# Reading an antibody interface with a Chroococcales ATPase

Our target is an ATPase from Chroococcales, possibly a single domain of it: MNTQELTSYLDELLFSKTGEHLDSLQLSIIRGVLNGKKYADIAKEYNCSAGHAKDEAYKLWQLLSDTLGEDINKSNFCATVQRVVGKNKYLGKIIYT

Our starting binder is an antibody Fv, made of heavy-chain and light-chain variable domains: VH: QVQLVQSGAEVKKPGSSVKVSCKASGGSFSRSDYSWVRQAPGQGLEWMGWIYPLSGSINYAQKFQGRVIITADESSNTAYMELNSLKSEDTAVYYCAKITPKKKKKKKKESPAGFDIWGQGTMVTVSS VL: DIVLTQTPLSLPVSLGDQASISCRSSQSLGGFFGFTLLHWYLQKPGQSPKLLIYKVSNRFSGVPDRFSGSGSGTDFTLKISRVEAEDLGVYFCSQIAFKARTTFGAGTKLELK

Predicted structure:
Amino acid sequence: MNTQELTSYLDELLFSKTGEHLDSLQLSIIRGVLNGKKYADIAKEYNCSAGHAKDEAYKLWQLLSDTLGEDINKSNFCATVQRVVGKNKYLGKIIYT
Amino acid sequence: QVQLVQSGAEVKKPGSSVKVSCKASGGSFSRSDYSWVRQAPGQGLEWMGWIYPLSGSINYAQKFQGRVIITADESSNTAYMELNSLKSEDTAVYYCAKITPKKKKKKKKESPAGFDIWGQGTMVTVSS
Amino acid sequence: DIVLTQTPLSLPVSLGDQASISCRSSQSLGGFFGFTLLHWYLQKPGQSPKLLIYKVSNRFSGVPDRFSGSGSGTDFTLKISRVEAEDLGVYFCSQIAFKARTTFGAGTKLELK
């Protein structure tokens, strides 16, 4: 799955479970990490401090861990989300059909 | 106060297409969900599809998959719904509706996560 | 798709009556994480629908306290303690599922006897 598909999946799942969307910084962090960027580069593109981006990313990993039922951090995010999203897409298709 | 203003009524022939616009007044266009819902004369509400501009998420009802295109233009704060290959049974009022997002200010109410603002509706009549 | 079945389809009342409208879903709603995106709308003649109750039981801004929503799982209810003339119209329940999958009940027309 590409960056847009993974990002949309996570946001759609969060909304279905909580009624809330990922905010603009959280989306930028997800897209940036999926593309191998460091927090400093993500922060520069978003126009915030690197410290702020890092603090919000920490909260985001906890939120996504709760949403997916997996331990998530920056280093394991790409592999974890692609595995879980791929599995859930397959199971979701079987359940909904 | 946020409002959704839709384009005017249309009369179309079978086999043609229609594109309905929905202009949002107010400043949170990309952070709001927009949905298209239609109502045939004397009938109930039928969901057609959904766009969330901030994430780029677009989802269509299976019945309309392949015939409907939903888009959003952030520069004009306008959502669009295009329905192709029109048939007489597509005669309906087409509504756009939005979900107002959660505000950051403390003590504000959470998002209802339901369609709290609706456009006035656009009558589309398909007849030969 | 999740089917929402409303009963009754027509509900004749006198002003001042209590009214109760049922919405049943083909699948349990919100059971996995406890959040249920089950909403109620009122459509008056010639008007767009308006949000009445959101997330099962929360009254939207400006909605009188004579309206209450309840339920869980597959069974949901909208109640009006004392019907007023402004309450007449068609009531729709609605749910939102994963990937924005949205469905509506067929509607319940609240009308004078």
């Amino acid at each position: 799955m590409n960056t847009q598909e993974l990002t949309s999946y996570l946001d759609e799942l969060l909304f279905s479970k909580t009624g809330e969307h990922l905010d603009s910084l959280q989306l930028s962090i997800i897209r940036g990490v999926l593309n191998g960027k460091k927090y400093a580069d993500i922060a520069k593109e978003y126009n915030c401090s690197a410290g702020h981006a890092k603090d919000e990313a920490y909260k985001l990993w906890q939120l996504l861990s709760d949403t997916l039922g997996e331990d998530i951090n920056k280093s394991n995010f790409c592999a974890t989300v692609q595995r879980v999203v791929g599995k859930n897409k397959y199971l979701g298709k079987i359940i909904y059909t | 106060q946020v409002q959704l203003v839709q384009s005017g009524a249309e009369v179309k022939k079978p086999g043609s297409s229609v594109k309905v616009s929905c202009k949002a007044s107010g400043g949170s266009f990309s952070r709001s969900d927009y949905s298209w819902v239609r109502q045939a004369p004397g009938q109930g509400l039928e969901w057609m599809g959904w766009i969330y501009p901030l994430s780029g998420s677009i989802n269509y009802a299976q019945k309309f998959q392949g015939r409907v295109i939903i888009t959003a233009d952030e520069s004009s704060n306008t959502a669009y719904m295009e329905l192709n290959s029109l048939k007489s049974e597509d005669t309906a009022v087409y509504y756009c509706a939005k979900i107002t997002p959660k505000k950051k200010k403390k003590k504000k109410k959470e998002s209802p996560a339901g369609f709290d603002i609706w456009g006035q509706g656009t009558m589309v009549t398909v007849s030969s | 798709d999740i089917v929402l079945t409303q009963t009754p389809l027509s509900l004749p009342v006198s002003l001042g009556d209590q009214a109760s409208i049922s919405c049943r879903s083909s699948q349990s709603l919100g059971g996995f994480f406890g959040f249920t995106l089950l909403h109620w709308y009122l459509q008056k003649p010639g008007q767009s629908p308006k949000l009445l109750i959101y997330k099962v039981s929360n009254r939207f801004s400006g909605v009188p306290d004579r309206f209450s929503g309840s339920g869980s799982g597959t069974d949901f209810t909208l109640k009006i303690s004392r019907v007023e003339a402004e309450d007449l119209g068609v009531y729709f329940c609605s749910q939102i599922a994963f990937k924005a999958r949205t469905t509506f009940g067929a509607g319940t027309k609240l009308e004078l006897k």

The site centres on a target helix that carries Asp11, Glu12, Phe15 and Lys17, and on the loop that follows, with Gly19, Glu20 and His21. The heavy-chain loops meet the acidic residues, Phe15 and His21, and reach across to Leu27. The light-chain loops lie along the stretch from Tyr9 to Thr18. Residues are numbered sequentially along each chain, not by an antibody numbering scheme.

Every structure and binding effect we discuss is computed, not measured. Each mutant is built on the current lead and compared with it, and a substitution is carried forward only if the mutant ranks higher.

## Around the target's Phe15

We begin with heavy-chain Ala113Trp, in CDR-H3, where the alanine rests against the target's Phe15 and Gly19. The mutant ranks far lower, and the prediction no longer settles on a reliable arrangement of the complex. Glycine lets a partner come very close to the target backbone, so a spot that suits a methyl group probably has no room for an indole.

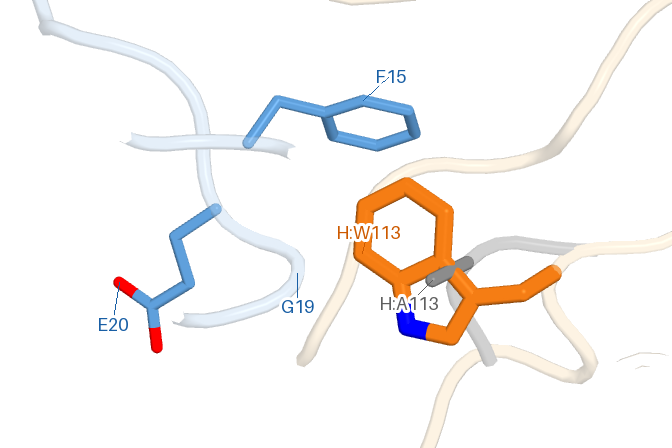
Heavy-chain Ala113Trp near the target's Phe15, Gly19 and Glu20, with the old side chain in gray, the new one in orange and target residues in blue. In every panel, a dashed line is a polar contact in that particular model; only those that persist from model to model count as bonds in the text.

Light-chain Leu37Asp changes a CDR-L1 residue that also leans on the target's Phe15. The modelled interaction gets much weaker, again with no dependable placement of the antibody. A likely reason is that a carboxylate must give up water to sit beside a phenyl ring and gets little in return.

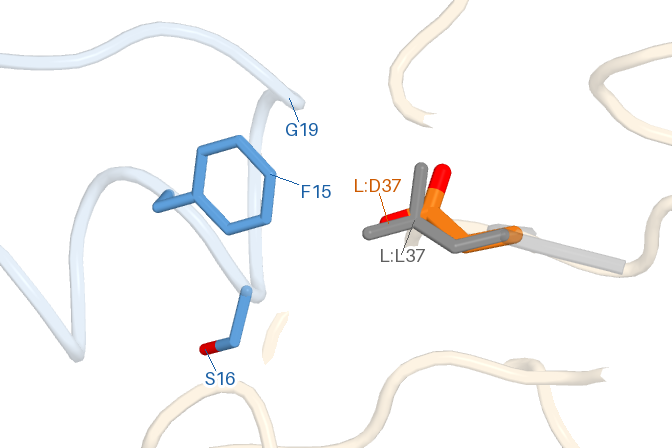
Light-chain Leu37Asp, laid onto the earlier design's pose, with the target's Phe15, Ser16 and Gly19.

## CDR-H2 and the two CDR3 loops

Heavy-chain Ser57Tyr replaces a CDR-H2 serine that lies against the target's Glu12 and hydrogen-bonds to it. This mutant comes out behind in the prediction. Tyrosine still touches Glu12, but the hydrogen bond goes, as do those from heavy-chain Asn59 to Glu12 and from heavy-chain Ser55 to the target's Gln4. Light-chain Phe33 picks up the target's Asp66. The ring probably holds its hydroxyl too far out to do the serine's job.

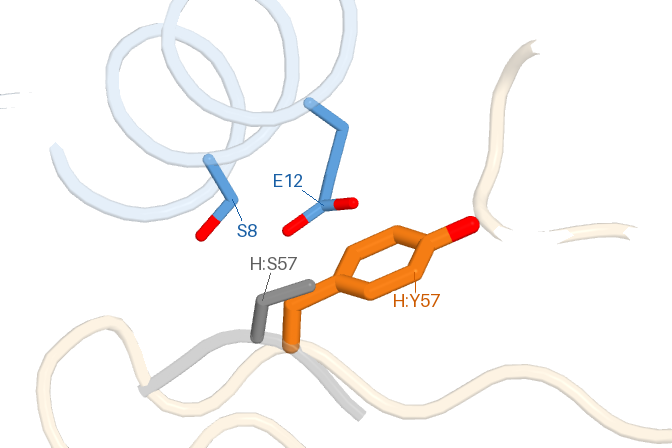
Heavy-chain Ser57Tyr with the target's Ser8 and Glu12.

Nearby we try heavy-chain Ser55Trp. The serine contacts the target's Asp11 and Leu27, hydrogen-bonds to Asp11, and makes backbone hydrogen bonds with Gln4 and Arg31. The mutant ranks lower. Tryptophan keeps a bond to Asp11 and spreads over Gln4, Thr7, Ser8, Asp11, Leu27 and Arg31, but the backbone bonds disappear. Heavy-chain Leu54 also leaves Leu27, and heavy-chain Ser57 leaves Glu12. The added surface seems to come at the expense of the loop's fit.

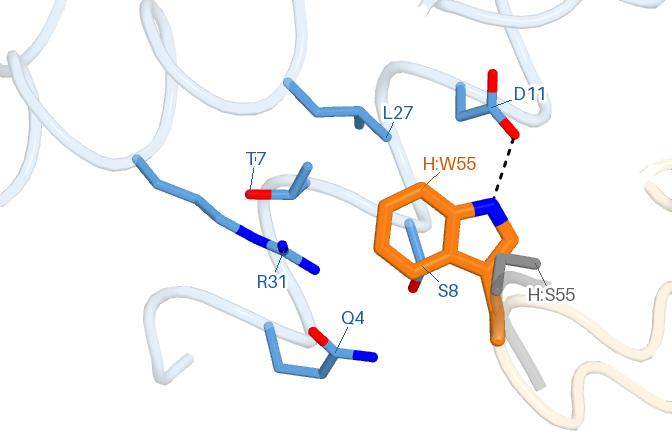
Heavy-chain Ser55Trp, with the old binder laid onto the new pose, among the target's Gln4, Thr7, Ser8, Asp11, Leu27 and Arg31.

In CDR-H3, heavy-chain Ser111Thr adds a methyl group to a residue that only grazes the target's Gly19 and Glu20. The modelled interaction gets much weaker. Threonine grazes the same residues, and heavy-chain Lys102 even gains a salt bridge to Glu20, so the contacts do not explain the drop. Perhaps branching near the backbone disfavors the shape this loop needs.

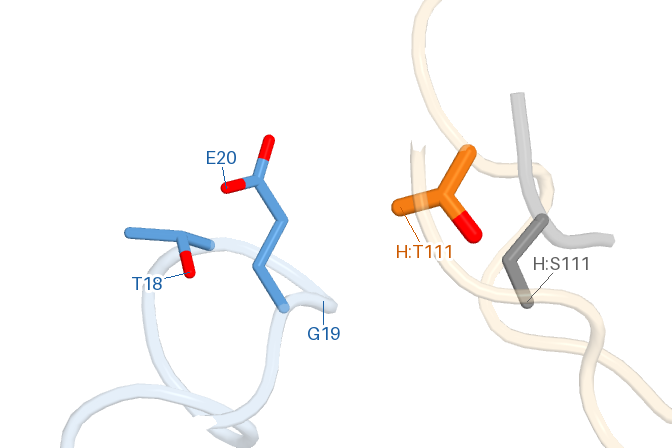
Heavy-chain Ser111Thr beside the target's Thr18, Gly19 and Glu20.

Light-chain Phe98Tyr alters a CDR-L3 ring that nestles against the target's Tyr9, Glu12, Leu13 and Ser16. It comes out far behind in the prediction. Tyrosine keeps the other partners but loses Ser16, and light-chain Leu37 loses Phe15. Meanwhile heavy-chain Tyr52 bonds to the target's Leu22 backbone, and heavy-chain Leu54 and Ile99 reach Asp23 and Phe15, respectively. The hydroxyl may be hard to accommodate on this partly nonpolar patch, making the interface readjust.

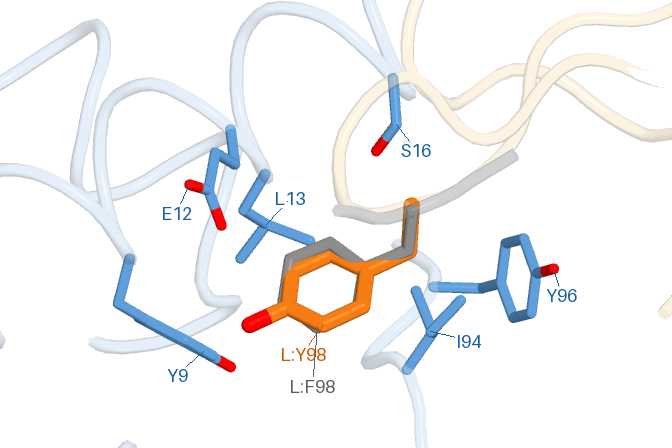
Light-chain Phe98Tyr with the target's Tyr9, Glu12, Leu13, Ser16, Ile94 and Tyr96.

Back in CDR-H2, heavy-chain Leu54Phe changes a residue that touches the target's Ser24 and Leu27 and makes a backbone hydrogen bond with Arg31. The mutant ranks higher and becomes the current lead. Phenylalanine retains only the Leu27 contact. Elsewhere, heavy-chain Ser55 loses its bond to Gln4, heavy-chain Ser57 its packing against Glu12, and heavy-chain Ala113 its contact with Phe15. A rigid ring may cover Leu27 better, but the contacts alone do not account for the gain.

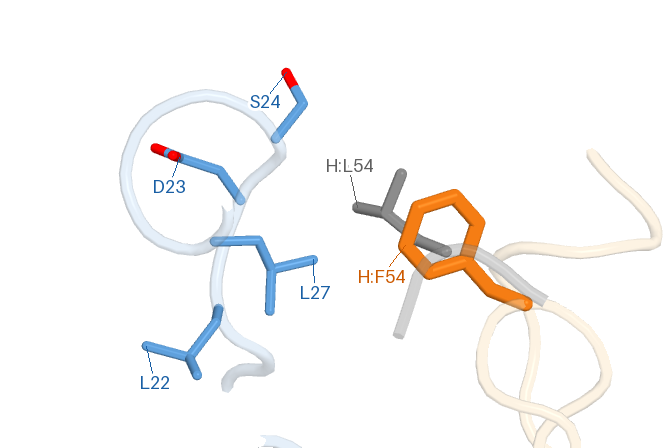
Heavy-chain Leu54Phe near the target's Leu22, Asp23, Ser24 and Leu27.

With that phenylalanine in place, we test light-chain Ala97Gln, at a CDR-L3 position that just brushes the target's Ser16. The modelled interaction gets weaker. Glutamine does no more than brush Ser16 itself, although heavy-chain Ser111 gains a backbone hydrogen bond with Glu20 and light-chain Lys99 settles against Glu12. Nothing here clearly explains the loss, though the longer polar side chain apparently finds no partner.

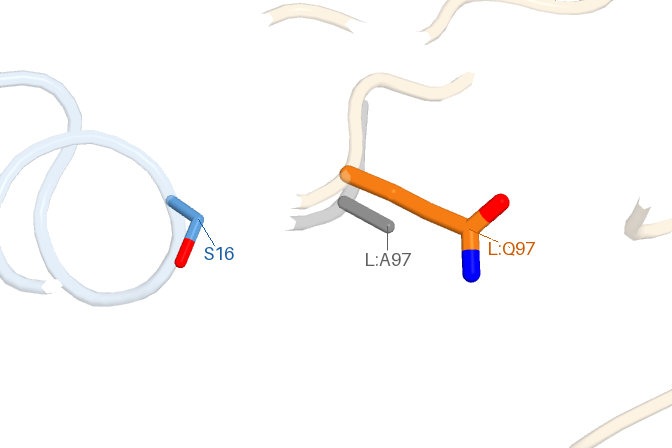
Light-chain Ala97Gln beside the target's Ser16.

Heavy-chain Lys104Ile falls in the lysine-rich stretch of CDR-H3, at a residue with no persistent target contact. It ranks lower. Isoleucine makes no lasting contact either, so any explanation is indirect. The lysine might offer long-range attraction to this acidic site, or help the loop keep its shape.

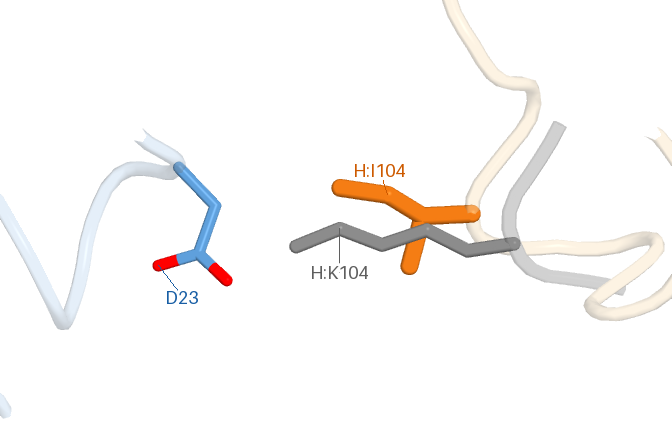
Heavy-chain Lys104Ile with the target's Asp23.

Light-chain Arg101Glu reverses a charge in CDR-L3, where the arginine also has no steady partner on the target. The prediction puts this mutant far behind. Glutamate forms no steady contact, leaving the cause open. Negative charge may be unwelcome near an acidic site, or the arginine may support the antibody's own loops.

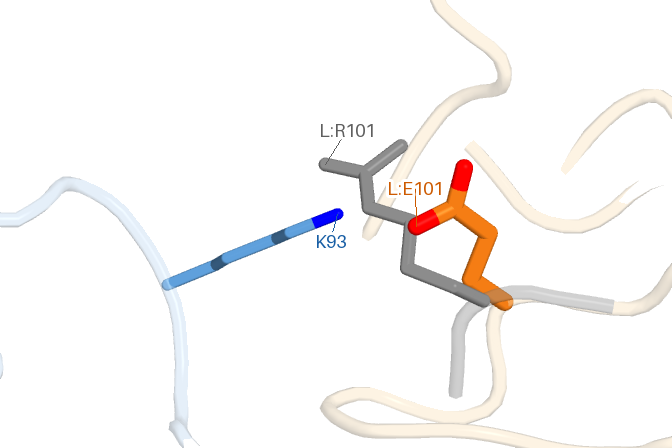
Light-chain Arg101Glu with the target's Lys93.

## The heavy chain's polar side chains

Heavy-chain Asn59His replaces a CDR-H2 asparagine that hydrogen-bonds to the target's Glu12. The modelled interaction gets stronger, and this mutant takes over as the current lead. Histidine preserves the bond and also lies against the glutamate. Its flat ring probably adds close contact while still offering a donor to the carboxylate.

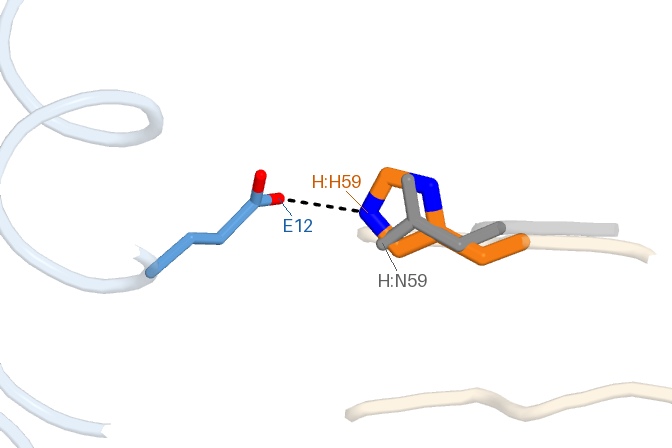
Heavy-chain Asn59His with the target's Glu12.

In CDR-H1, heavy-chain Asp33Ser shortens a residue that both touches and hydrogen-bonds to the target's His21. The mutant ranks far lower. Serine holds no steady contact, heavy-chain Trp50 loses Phe15, and light-chain Phe33 loses Lys17 and Thr67. Heavy-chain Ala113 regains Phe15, but heavy-chain Glu110 comes close to the like-charged Glu20 of the target. The aspartate's hold on His21 appears to help position the wider interface.

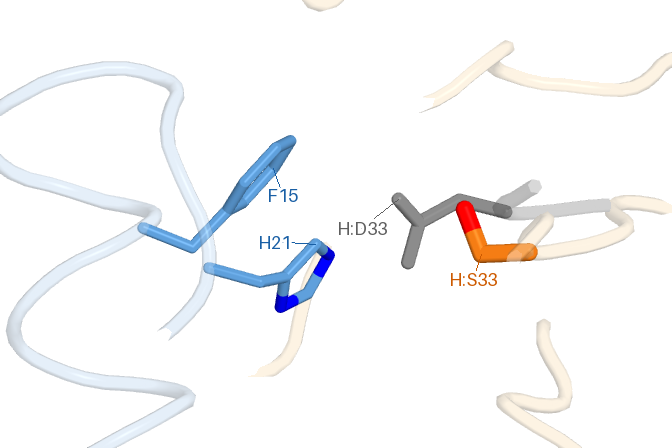
Heavy-chain Asp33Ser near the target's Phe15 and His21.

Heavy-chain Ser55Ala removes a hydroxyl from a residue that, in the current lead, only skims the target's Gln4. It comes out behind in the prediction. Alanine skims Gln4 too, while heavy-chain His59 stops packing against Glu12. Since tryptophan and alanine each disturb a neighbor's contact with Glu12, the serine may matter mainly for the shape of CDR-H2.

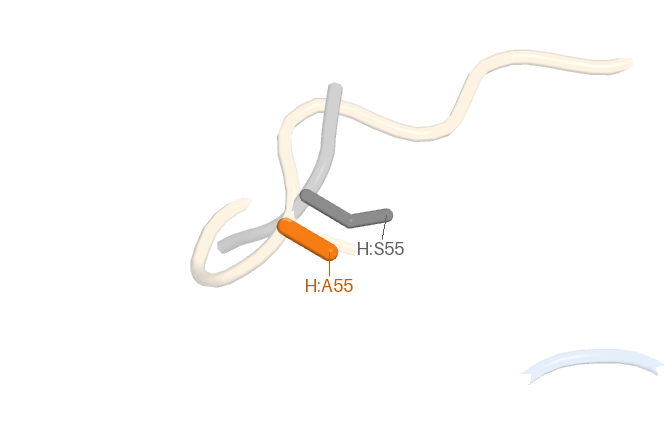
Heavy-chain Ser55Ala, with no target residue close enough to be drawn.

Heavy-chain Ser57Asp puts a carboxylate in place of the hydroxyl that bonds to the target's Glu12. The modelled interaction gets much weaker. Aspartate bonds to the target's Ser8 instead and sits close to both Asp11 and Glu12, while light-chain Phe33 loses Thr67. Charge repulsion probably compounds the loss of the original bond.

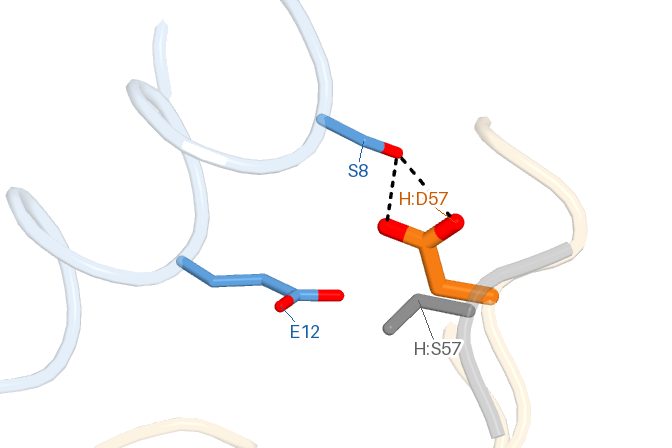
Heavy-chain Ser57Asp with the target's Ser8 and Glu12.

Heavy-chain Ser57Phe swaps that same partner of Glu12 for a nonpolar ring. This mutant ranks far lower. The ring lies across the target's Ser8, Asp11 and Glu12, and the antibody shifts. Light-chain Phe33 leaves Thr18, Asp66 and Thr67, while light-chain Phe32 reaches Asn88 and light-chain Lys55 bonds to the Thr18 backbone. Tyrosine, aspartate and phenylalanine all forfeit the bond to Glu12, which suggests that this position needs a small, neutral donor.

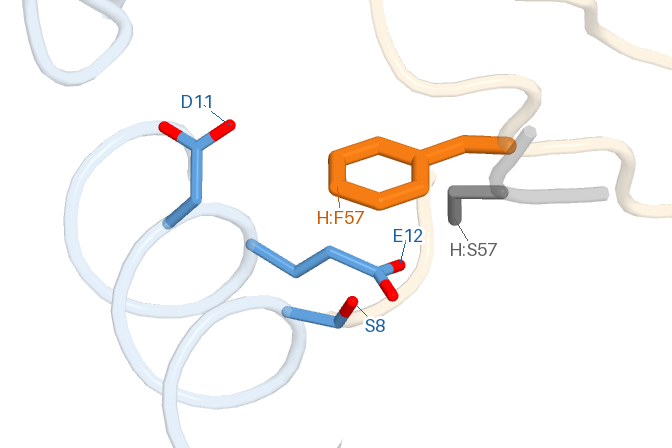
Heavy-chain Ser57Phe against the target's Ser8, Asp11 and Glu12.

## The surface from Phe15 to His21

Light-chain Leu37Asn replaces a leucine that now covers the target's Phe15, Ser16 and Gly19. The mutant comes out behind in the prediction. Asparagine keeps no steady contact, and heavy-chain Ala113 loses Gly19. Light-chain Phe35 trades its backbone hydrogen bond with Lys17 for packing against Lys17 and Gly19, and heavy-chain Asp33 meets Phe15. Taken with the aspartate result, this suggests that the patch needs nonpolar cover, and that even an uncharged polar group serves it poorly.

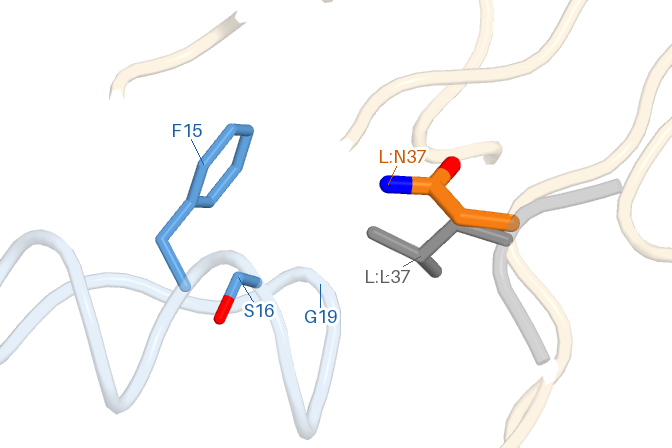
Light-chain Leu37Asn with the target's Phe15, Ser16 and Gly19.

Heavy-chain Tyr52Glu changes the CDR-H2 ring that rests on the target's His21. The modelled interaction gets much weaker, and no trustworthy pose emerges. Losing the flat aromatic surface is a likely cause, perhaps made worse by adding negative charge near the target's Asp11.

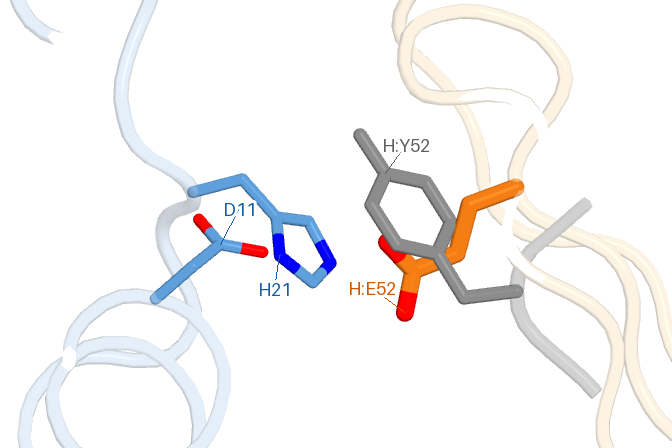
Heavy-chain Tyr52Glu near the target's Asp11 and His21.

Heavy-chain Tyr52Gln exchanges the same ring on His21 for a neutral amide. It ranks far lower. Glutamine hardly reaches His21, heavy-chain Lys102 loses Glu20, and light-chain Phe35 loses its backbone bond with Lys17, though heavy-chain Ala113 regains Phe15. Charge alone therefore seems insufficient to explain the glutamate result, and the missing ring is the common factor.

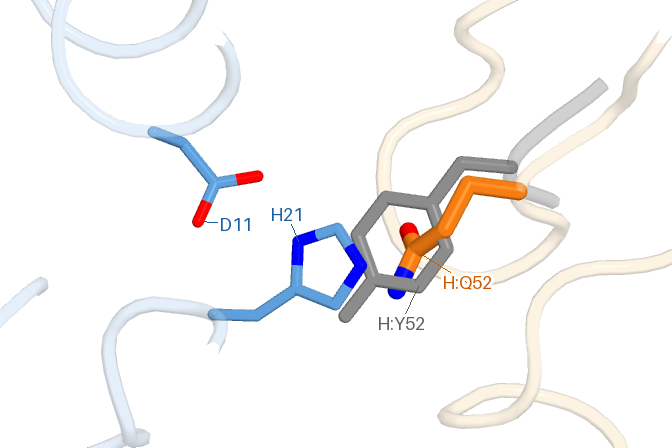
Heavy-chain Tyr52Gln near the target's Asp11 and His21.

## The resulting complex

The best design overall carries heavy-chain Leu54Phe/Asn59His and an unchanged light chain. It ranks far higher than the start, and its interface is predicted with confidence.

Its sequences are: VH: QVQLVQSGAEVKKPGSSVKVSCKASGGSFSRSDYSWVRQAPGQGLEWMGWIYPFSGSIHYAQKFQGRVIITADESSNTAYMELNSLKSEDTAVYYCAKITPKKKKKKKKESPAGFDIWGQGTMVTVSS VL: DIVLTQTPLSLPVSLGDQASISCRSSQSLGGFFGFTLLHWYLQKPGQSPKLLIYKVSNRFSGVPDRFSGSGSGTDFTLKISRVEAEDLGVYFCSQIAFKARTTFGAGTKLELK

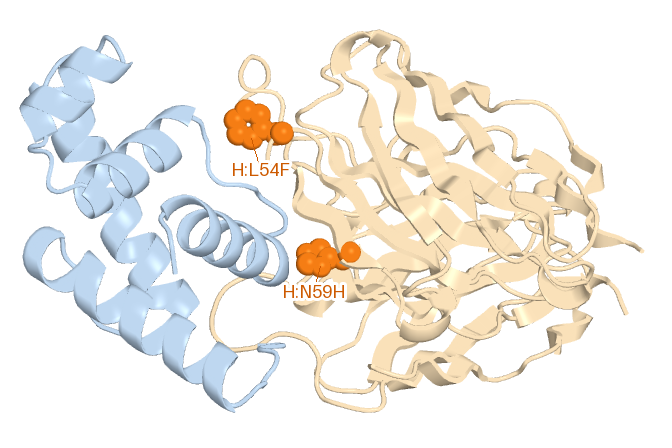
The whole final complex, with the target in pale blue, the binder in pale orange and the side chains that differ from the start as orange spheres.

## What this target wants

At the target's Glu12, the predictions favor hydrogen-bond donors of the right reach: a small serine at heavy-chain 57 and a histidine at heavy-chain 59. At His21, they favor an aspartate at heavy-chain 33 together with the ring of heavy-chain Tyr52.

The nonpolar patches do best in the models with phenylalanine at heavy-chain 54 against Leu27, leucine at light-chain 37 over Phe15, and phenylalanine at light-chain 98 against Tyr9 and Leu13. Heavy-chain Trp50 on Phe15, heavy-chain Lys102 on Glu20, and light-chain Phe33 and Phe35 around Lys17 and Thr18 complete the modelled interface, though none is varied here.

The predictions also favor keeping small residues at heavy-chain Ser55, Ser111 and Ala113 and at light-chain Ala97, and retaining heavy-chain Lys104 and light-chain Arg101 despite their lack of steady contacts. They argue against new negative charge near the target's Asp11 and Glu12, polar replacements for the leucine over Phe15, and bulky rings that gain surface while breaking well-placed hydrogen bonds.